Designing a minibinder against a bacterial response regulator

The target was a bacterial response regulator, or possibly one domain of it.

Target sequence: MDSPIALIVEDERDLADIFAMALRSAGFEVETVQSGNAALARLDEIAPDLVVLDLHLPGVGGATILRHIREDARLAATRVIVATADDRTAELLQDQADLVLIKPVSLNQLRDLSTRLGSTTSPNRDEGAGDNAPRAEA

Starting binder sequence: SPPEYVDFNDPEEVEALFKEVRDRLPLKHIPPEVVHEVLEKIPKHFPGPGPKEEFIQLARNILSILRFVAEWRAQ

Here is the predicted structure of the unmutated complex.
Amino acid sequence: MDSPIALIVEDERDLADIFAMALRSAGFEVETVQSGNAALARLDEIAPDLVVLDLHLPGVGGATILRHIREDARLAATRVIVATADDRTAELLQDQADLVLIKPVSLNQLRDLSTRLGSTTSPNRDEGAGDNAPRAEA
Amino acid sequence: SPPEYVDFNDPEEVEALFKEVRDRLPLKHIPPEVVHEVLEKIPKHFPGPGPKEEFIQLARNILSILRFVAEWRAQ
């Protein structure tokens, strides 16, 4: 066996890319799927050494995927890291996952906020601005 | 109290944030060059100012994954 395999189940592409970069730095071959249905399909084809699993997925939810992994003897050695924004869900799953993480609400929301705050910078304008006479309004 | 923000386009603020992460977060078993690589990649997703504690939480999650993997592979 060459490199261990990690499967990242995460619908936010940029967050999945960050997890993938980190796991590649740790020596994993990394695959990413962005929906619960794609995760179930891939788990039928491979037995990853590690799954990083976001519980809030479109379609089939992450708790269903975790149960699928735990019920499949072929995946008995698979380690599962679960990421959730919900403290109550994290407590309910601590016996079923190898690690439970509390993630920020959404990387997309944080990036959108950062984009809005950054938009207070000056416009990216050239400087033919000598022709800036304002239009008169009626 | 109001949330603290970091201007991710200001190298001095980013360097101070990286120092705070190294001081606050458990980095046992993670090579320093990997910690640096993680910290360099996250700010690229913030084109303007962003909330400091959300960056630290994201860094904590990633470093927690790396620490878990390192401990697992050490058996």
């Amino acid at each position: 066996m060459d490199s261990p395999i990690a499967l990242i189940v995460e619908d936010e592409r940029d967050l999945a890319d960050i997890f993938a970069m980190a796991l590649r730095s740790a020596g994993f071959e990394v695959e990413t799927v962005q929906s619960g249905n794609a995760a179930l399909a891939r788990l039928d084809e491979i037995a990853p050494d590690l799954v990083v699993l976001d519980l809030h997925l479109p379609g089939v939810g992450g708790a269903t995927i975790l149960r699928h992994i735990r019920e499949d003897a072929r995946l008995a050695a698979t380690r599962v890291i679960v990421a959730t924004a919900d403290d109550r869900t994290a407590e309910l799953l601590q016996d079923q996952a190898d690690l439970v993480l509390i993630k920020p609400v959404s990387l997309n929301q944080l990036r959108d906020l950062s984009t809005r705050l950054g938009s207070t910078t000056s416009p990216n304008r050239d400087e033919g601005a000598g022709d800036n006479a304002p239009r008169a309004e009626a | 109290s109001p949330p603290e923000y970091v201007d991710f386009n200001d190298p001095e603020e980013v360097e101070a944030l990286f120092k705070e992460v190294r001081d606050r977060l458990p980095l046992k078993h993670i090579p320093p060059e990997v910690v640096h690589e993680v910290l360099e990649k996250i700010p690229k997703h913030f084109p303007g100012p962003g909330p400091k504690e959300e960056f630290i939480q994201l860094a904590r999650n990633i470093l927690s994954i790396l620490r878990f993997v390192a401990e697992w592979r050490a058996q």

All structures and binding outcomes here were computed, and none was measured experimentally.

The first round changed the binder's Lys41 to Leu in helix 2 and Ile62 to Leu in helix 3, and predicted binding weakened relative to the starting design. Leu41 kept target Met21 and added Ile18, while Leu62 met target Ile18 and Phe19 as before. Elsewhere, binder Gly48 lost its backbone hydrogen bond to target Ser114, which may have offset the added hydrophobic contact. Neither replacement was kept.

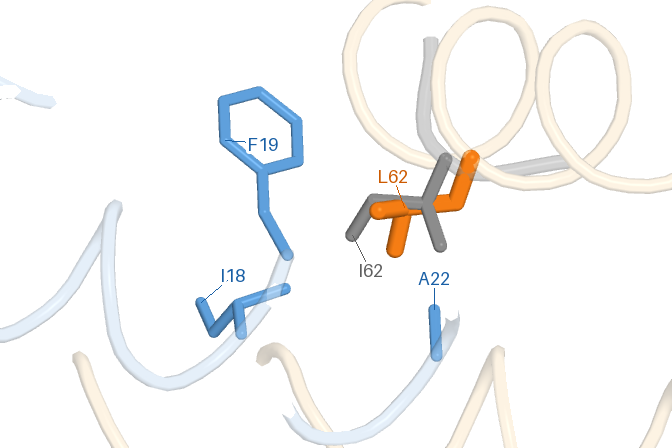
Ile62 to Leu beside target Ile18, Phe19 and Ala22, with the old side chain gray, the new one orange and target residues blue. Dashes in these pictures mark polar contacts in a single prediction; the text goes by what most predictions agree on, which may be fewer bonds.

Introducing Tyr5 to Gly, Phe46 to Leu, Glu54 to Asp and Ile62 to Met in round two was predicted to lower binding sharply. The smaller loop residues lost their hold: Gly5 on target Leu117, and Leu46 on target Leu110 and Ser114. Asp54 traded target Leu110 for Pro104, and Met62 kept isoleucine's partners. Losing the aromatic rings plausibly loosened the interface.

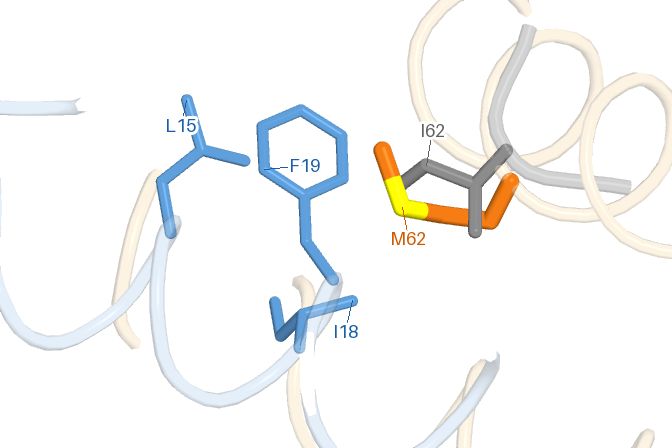
Ile62 to Met near target Leu15, Ile18 and Phe19, with the old binder laid onto the new pose.

In round three's variant, with Tyr5 to Gln, Glu54 to Asp, Leu58 to Ile and Asn61 to Ala, predicted recognition of the target was poorer than in the starting design. Asp54 and Ile58 gained contact with target Pro104, but Gln5 only grazed target Leu117. Asn61, in helix 3, had rested against target Leu101 and hydrogen-bonded to the Ile102 backbone. Alanine's methyl group cannot make that bond, a likely cost.

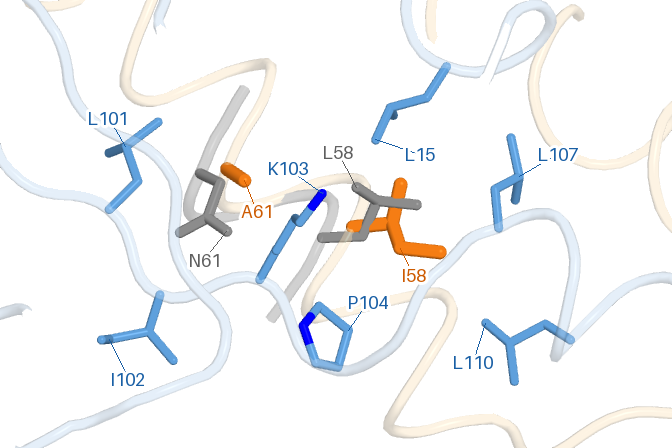
Asn61 to Ala and Leu58 to Ile near target Leu101, Ile102, Pro104 and Leu107.

Round four combined Lys41 to Glu with Asn61 to Thr, and predicted binding improved. Glu41 still lay against target Met21. Thr61 preserved the bond to the target's Ile102 backbone and the Leu101 contact, and added Phe19 and Lys103. Threonine offers both a hydroxyl and a methyl group, which may suit a backbone edge bordered by hydrophobic side chains. The replacements could not be credited separately, and both were carried forward as the best design so far.

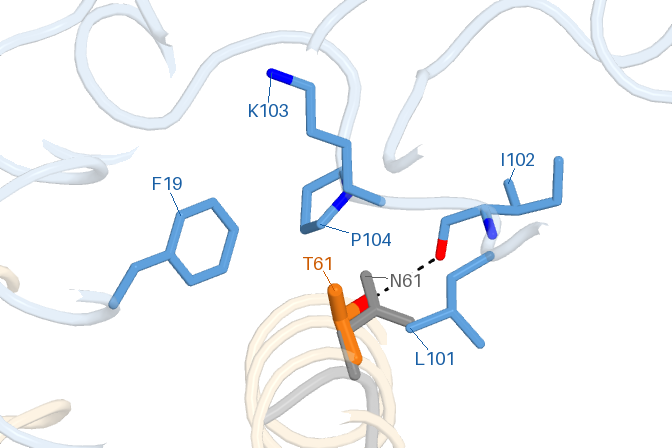
Asn61 to Thr among target Phe19, Leu101, Ile102 and Lys103.

Introducing Glu54 to Asp and Ile65 to Val in round five left predicted binding about level with the best design so far. Asp54 retained target Leu110. Val65, in helix 3, kept target Phe19 and Ile81 while exchanging Leu101 for Leu23, so this hydrophobic patch apparently tolerated a smaller residue. The round-four design stayed in place.

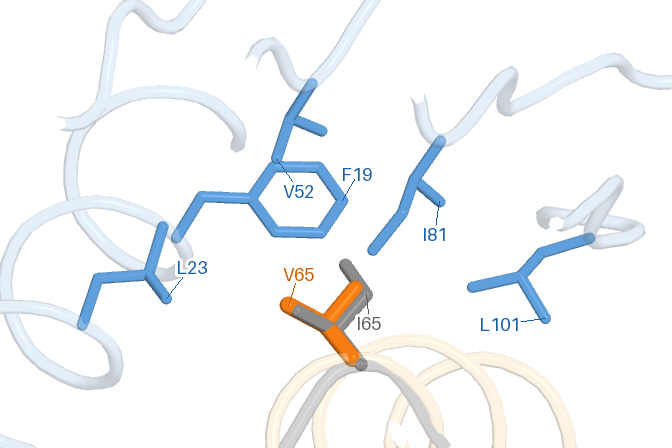
Ile65 to Val facing target Phe19, Leu23, Ile81 and Leu101.

In round six's variant, His45 to Leu with Val69 to Ile, predicted recognition was poorer than in the best design so far. Leu45, in helix 2, kept target Ile18 and Leu107 and reached Arg111, but left Asp14. Ile69 added target Ala26 and Leu50 to its Phe28 contact. More contact was not enough, perhaps because leucine offers nothing polar to the acidic Asp14.

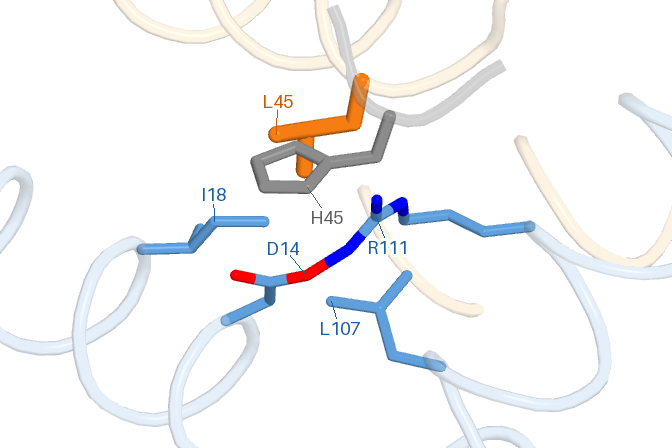
His45 to Leu near target Asp14, Ile18, Leu107 and Arg111.

Round seven made Glu41 to Arg and His45 to Arg, and predicted binding weakened. Arg45 formed a salt bridge with target Asp14 but lost Leu107, while Arg41 met target Met21 as glutamate had. The contacts did not clearly explain the decline. One possibility is repulsion between arginines a helical turn apart.

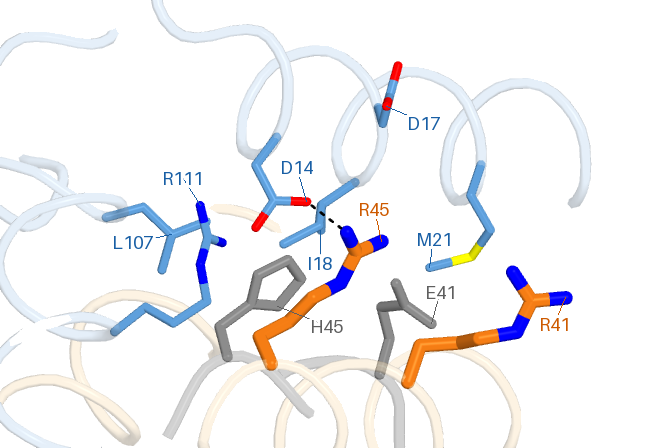
His45 to Arg and Glu41 to Arg beside target Asp14, Asp17, Ile18 and Met21.

Introducing Glu41 to Lys, Phe46 to Leu, Pro47 to Ala and Arg73 to Tyr in round eight was predicted to lower binding substantially. Lys41 added target Ile18, and Leu46 this time held target Leu110 and Ser114 and added Arg111. However, Ala47 largely withdrew from target Ser114 and Thr115, and Tyr73 lost arginine's Pro4 contact and hydrogen bond to the target's Ala26 backbone. Removing proline may also have made the loop more flexible.

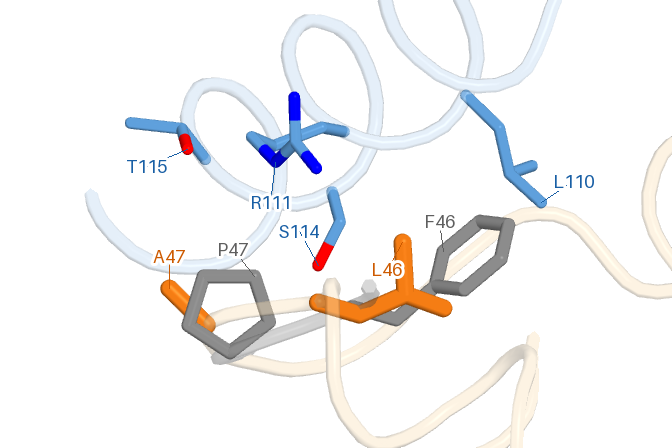
Phe46 to Leu and Pro47 to Ala near target Leu110, Arg111, Ser114 and Thr115, with the old binder laid onto the new pose.

In round nine's variant, Phe46 to Gln with Thr61 to Asn, predicted recognition was far poorer than in the best design so far. Gln46 hydrogen-bonded to target Ser114 and the Arg111 backbone, but abandoned Leu110, and binder Pro47 and Gly48 lost their hold on the target. Asn61 kept its hydrogen bond but gave up target Phe19 and Lys103. New polar bonds seemed a poor exchange for hydrophobic contact.

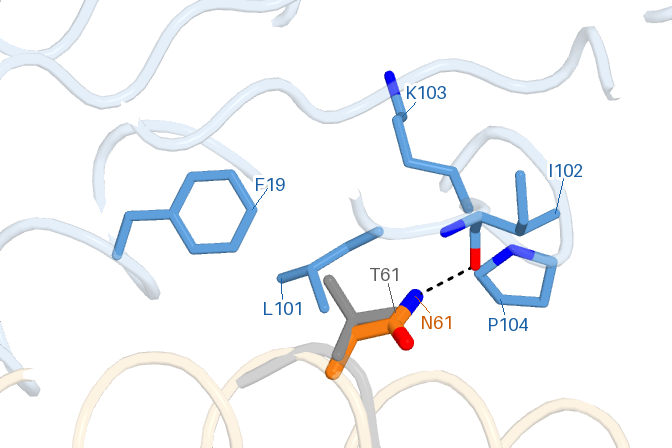
Thr61 to Asn near target Phe19, Leu101, Ile102 and Lys103.

Round ten brought Glu37 to Asp, Glu41 to Phe, His45 to Glu and Gln57 to Glu, and predicted binding weakened greatly. The shorter Asp37 lost the hydrogen bond to target Ser25, and Glu57 lost the one to the target's Ile102 backbone. Glu45 placed a negative charge close to target Asp14, probably causing repulsion. Phe41's added contact with target Ile18 apparently could not compensate.

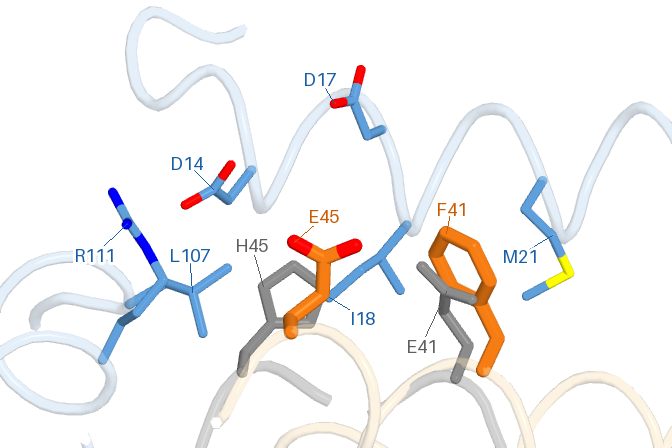
His45 to Glu and Glu41 to Phe near target Asp14, Asp17, Ile18 and Met21.

Introducing Pro47 to Val and Ile62 to His in round eleven was predicted to lower binding markedly. Val47 kept target Thr115 and made a backbone hydrogen bond to Ser114, while His62 still met target Ile18 and Phe19. These similar contacts explained little, although a polar ring between hydrophobic residues and a less rigid loop could each have been costly.

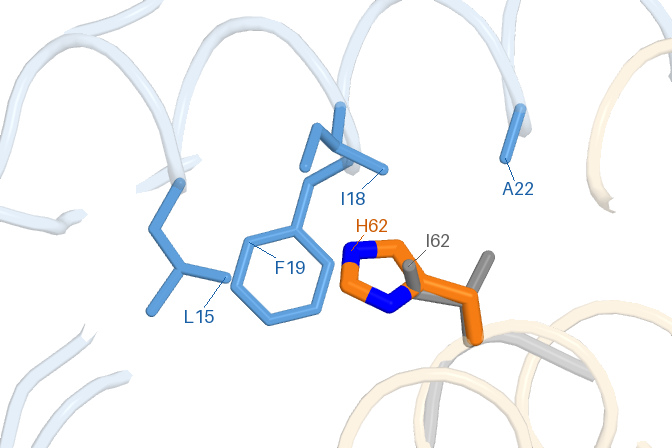
Ile62 to His beside target Leu15, Ile18, Phe19 and Ala22.

In round twelve's variant, with Pro43 to Ala, His45 to Arg, Ile65 to Met and Ala70 to Phe, predicted recognition improved over the best design so far. The binder shifted on the target. Arg45 formed salt bridges with target Asp14 and Asp17 while retaining Ile18 and Leu107, as suits a long aliphatic stem with a charged tip. Met65 met target Phe19 and Leu23, leaving Ile81 and Leu101, and Phe70 newly reached target Ala26. Ala43 made no lasting contact, but helix 2 gained hydrophobic contacts through Val38 and Ile42.

Arg45 had also appeared in the unsuccessful seventh round, so any benefit probably depended on context, such as having Glu41 nearby instead of Arg41. All four replacements were carried forward, with none individually credited.

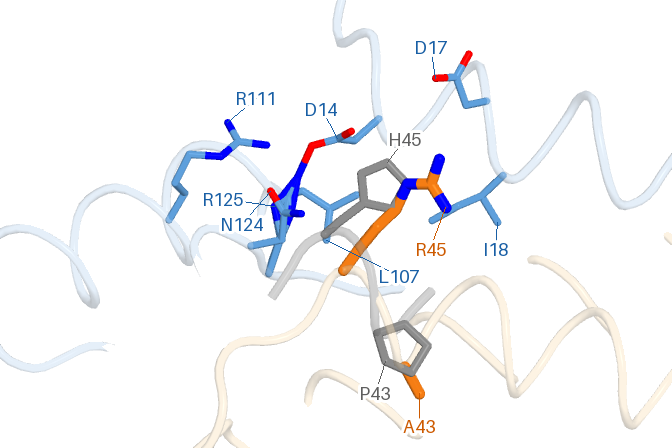
His45 to Arg and Pro43 to Ala, with target Asp14, Asp17, Ile18 and Leu107.

Round thirteen tested Gly48 to Phe and Glu54 to Asp, and predicted binding was essentially unchanged from the new best design so far. Despite a shifted pose, loop position 48 still had no stable target contact, and Asp54 touched target Val105 as glutamate had. The added ring apparently found nothing to bind, and neither replacement was adopted.

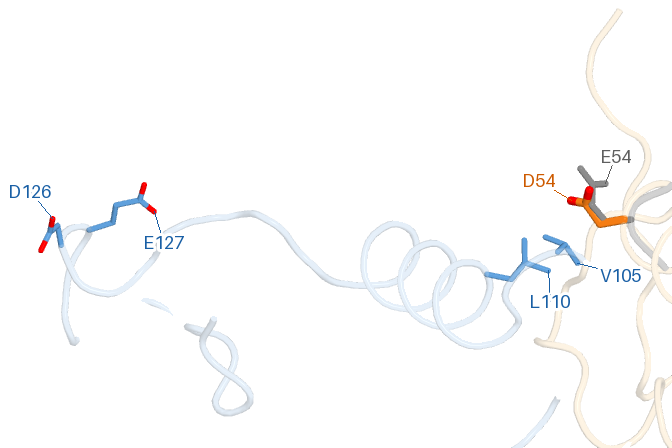
Glu54 to Asp near target Val105 and Leu110.

Introducing Asn9 to Leu, Val34 to Thr, Phe55 to Ser and Ile62 to Phe in round fourteen was predicted to lower binding steeply. Thr34 kept target Ser25, and positions 9 and 55 remained off the interface. Phe62 added target Leu15, but the pose moved and binder Val38 and Ile42 lost their contacts. The bulky ring may have displaced helix 2, or losing Phe55 may have disturbed the binder's fold.

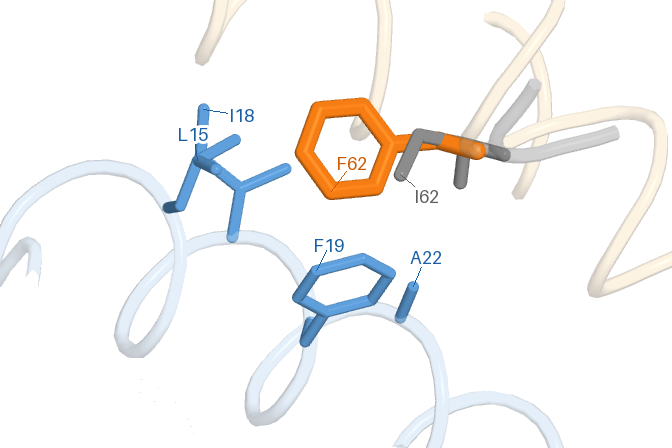
Ile62 to Phe among target Leu15, Ile18, Phe19 and Ala22.

In round fifteen's variant, Ser64 to Asp with Arg67 to Thr, predicted recognition roughly equalled that of the best design so far. Both lay in helix 3, where position 64 only brushed target Leu99 and Leu101 and position 67 made no persistent contact. In a shifted pose, binder Arg45 lost its salt bridges while Tyr5, Phe46 and Pro47 regained contacts, possibly balancing out. The pair was not kept.

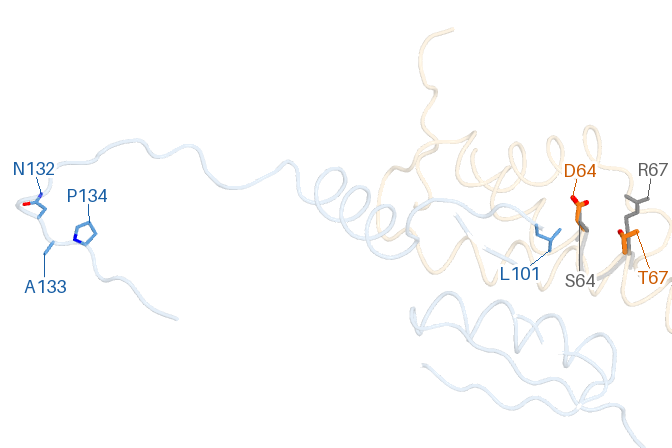
Ser64 to Asp and Arg67 to Thr, with target Leu101, Asn132, Ala133 and Pro134.

Round sixteen made Asn9 to Leu, Glu41 to Met, Ile62 to Leu and Trp72 to Tyr, and predicted binding weakened. The pose shifted, with Leu9 still off the interface, Met41 adding target Ala22 and Leu62 keeping isoleucine's partners. Trp72, late in helix 3, had spanned target Phe28, Asp49, Leu50 and Arg79, whereas tyrosine reached only Arg79. The smaller ring probably covered this patch less well.

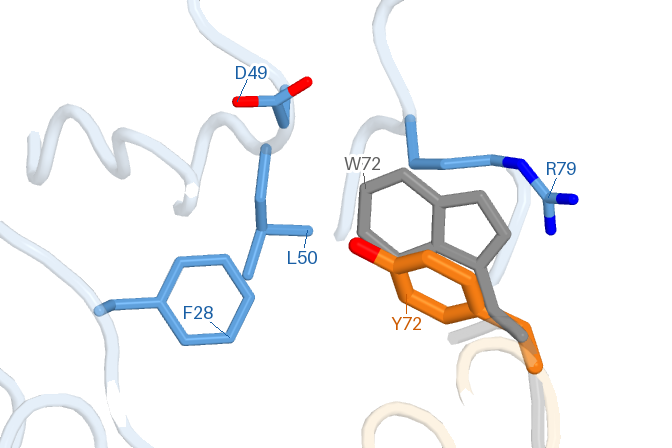
Trp72 to Tyr near target Phe28, Asp49, Leu50 and Arg79.

The best design overall was that of round twelve, carrying Lys41 to Glu, Pro43 to Ala, His45 to Arg, Asn61 to Thr, Ile65 to Met and Ala70 to Phe. It was predicted to bind far better than the start, with a confidently modelled interface.

Final binder sequence: SPPEYVDFNDPEEVEALFKEVRDRLPLKHIPPEVVHEVLEEIAKRFPGPGPKEEFIQLARTILSMLRFVFEWRAQ

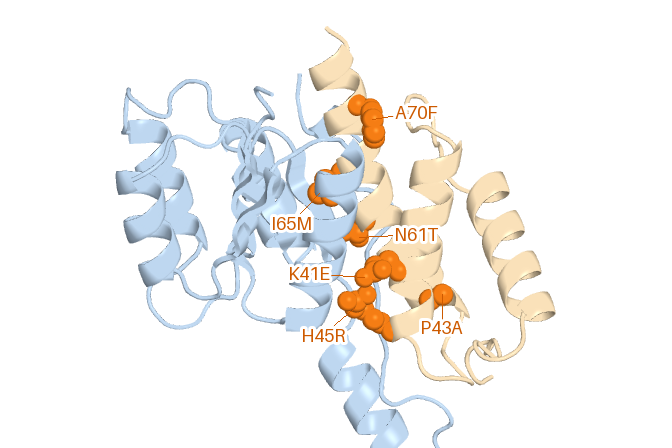
The whole final complex, with the target pale blue, the binder pale orange and side chains that differ from the start as orange spheres.

For this target, the predictions favor a hydrophobic face on binder helix 3: Ile62 against target Ile18 and Phe19, a nonpolar residue at 65 against Phe19 and Leu23, and Val69 and the broad Trp72 ring against Phe28. Thr61 supplies a hydrogen bond to the target's Ile102 backbone along with nonpolar contact. On helix 2, they favor Glu37 bonding to target Ser25, and Arg45, accompanied by Glu41, facing target Asp14 and Asp17. In the loop, Phe46 and Pro47 cover target Leu110 and Ser114.

The predictions argue against an acidic residue at 45, a smaller ring at 72, and replacing Phe46, Pro47 or Ile62. Since replacements always came in groups, these preferences remain inferences.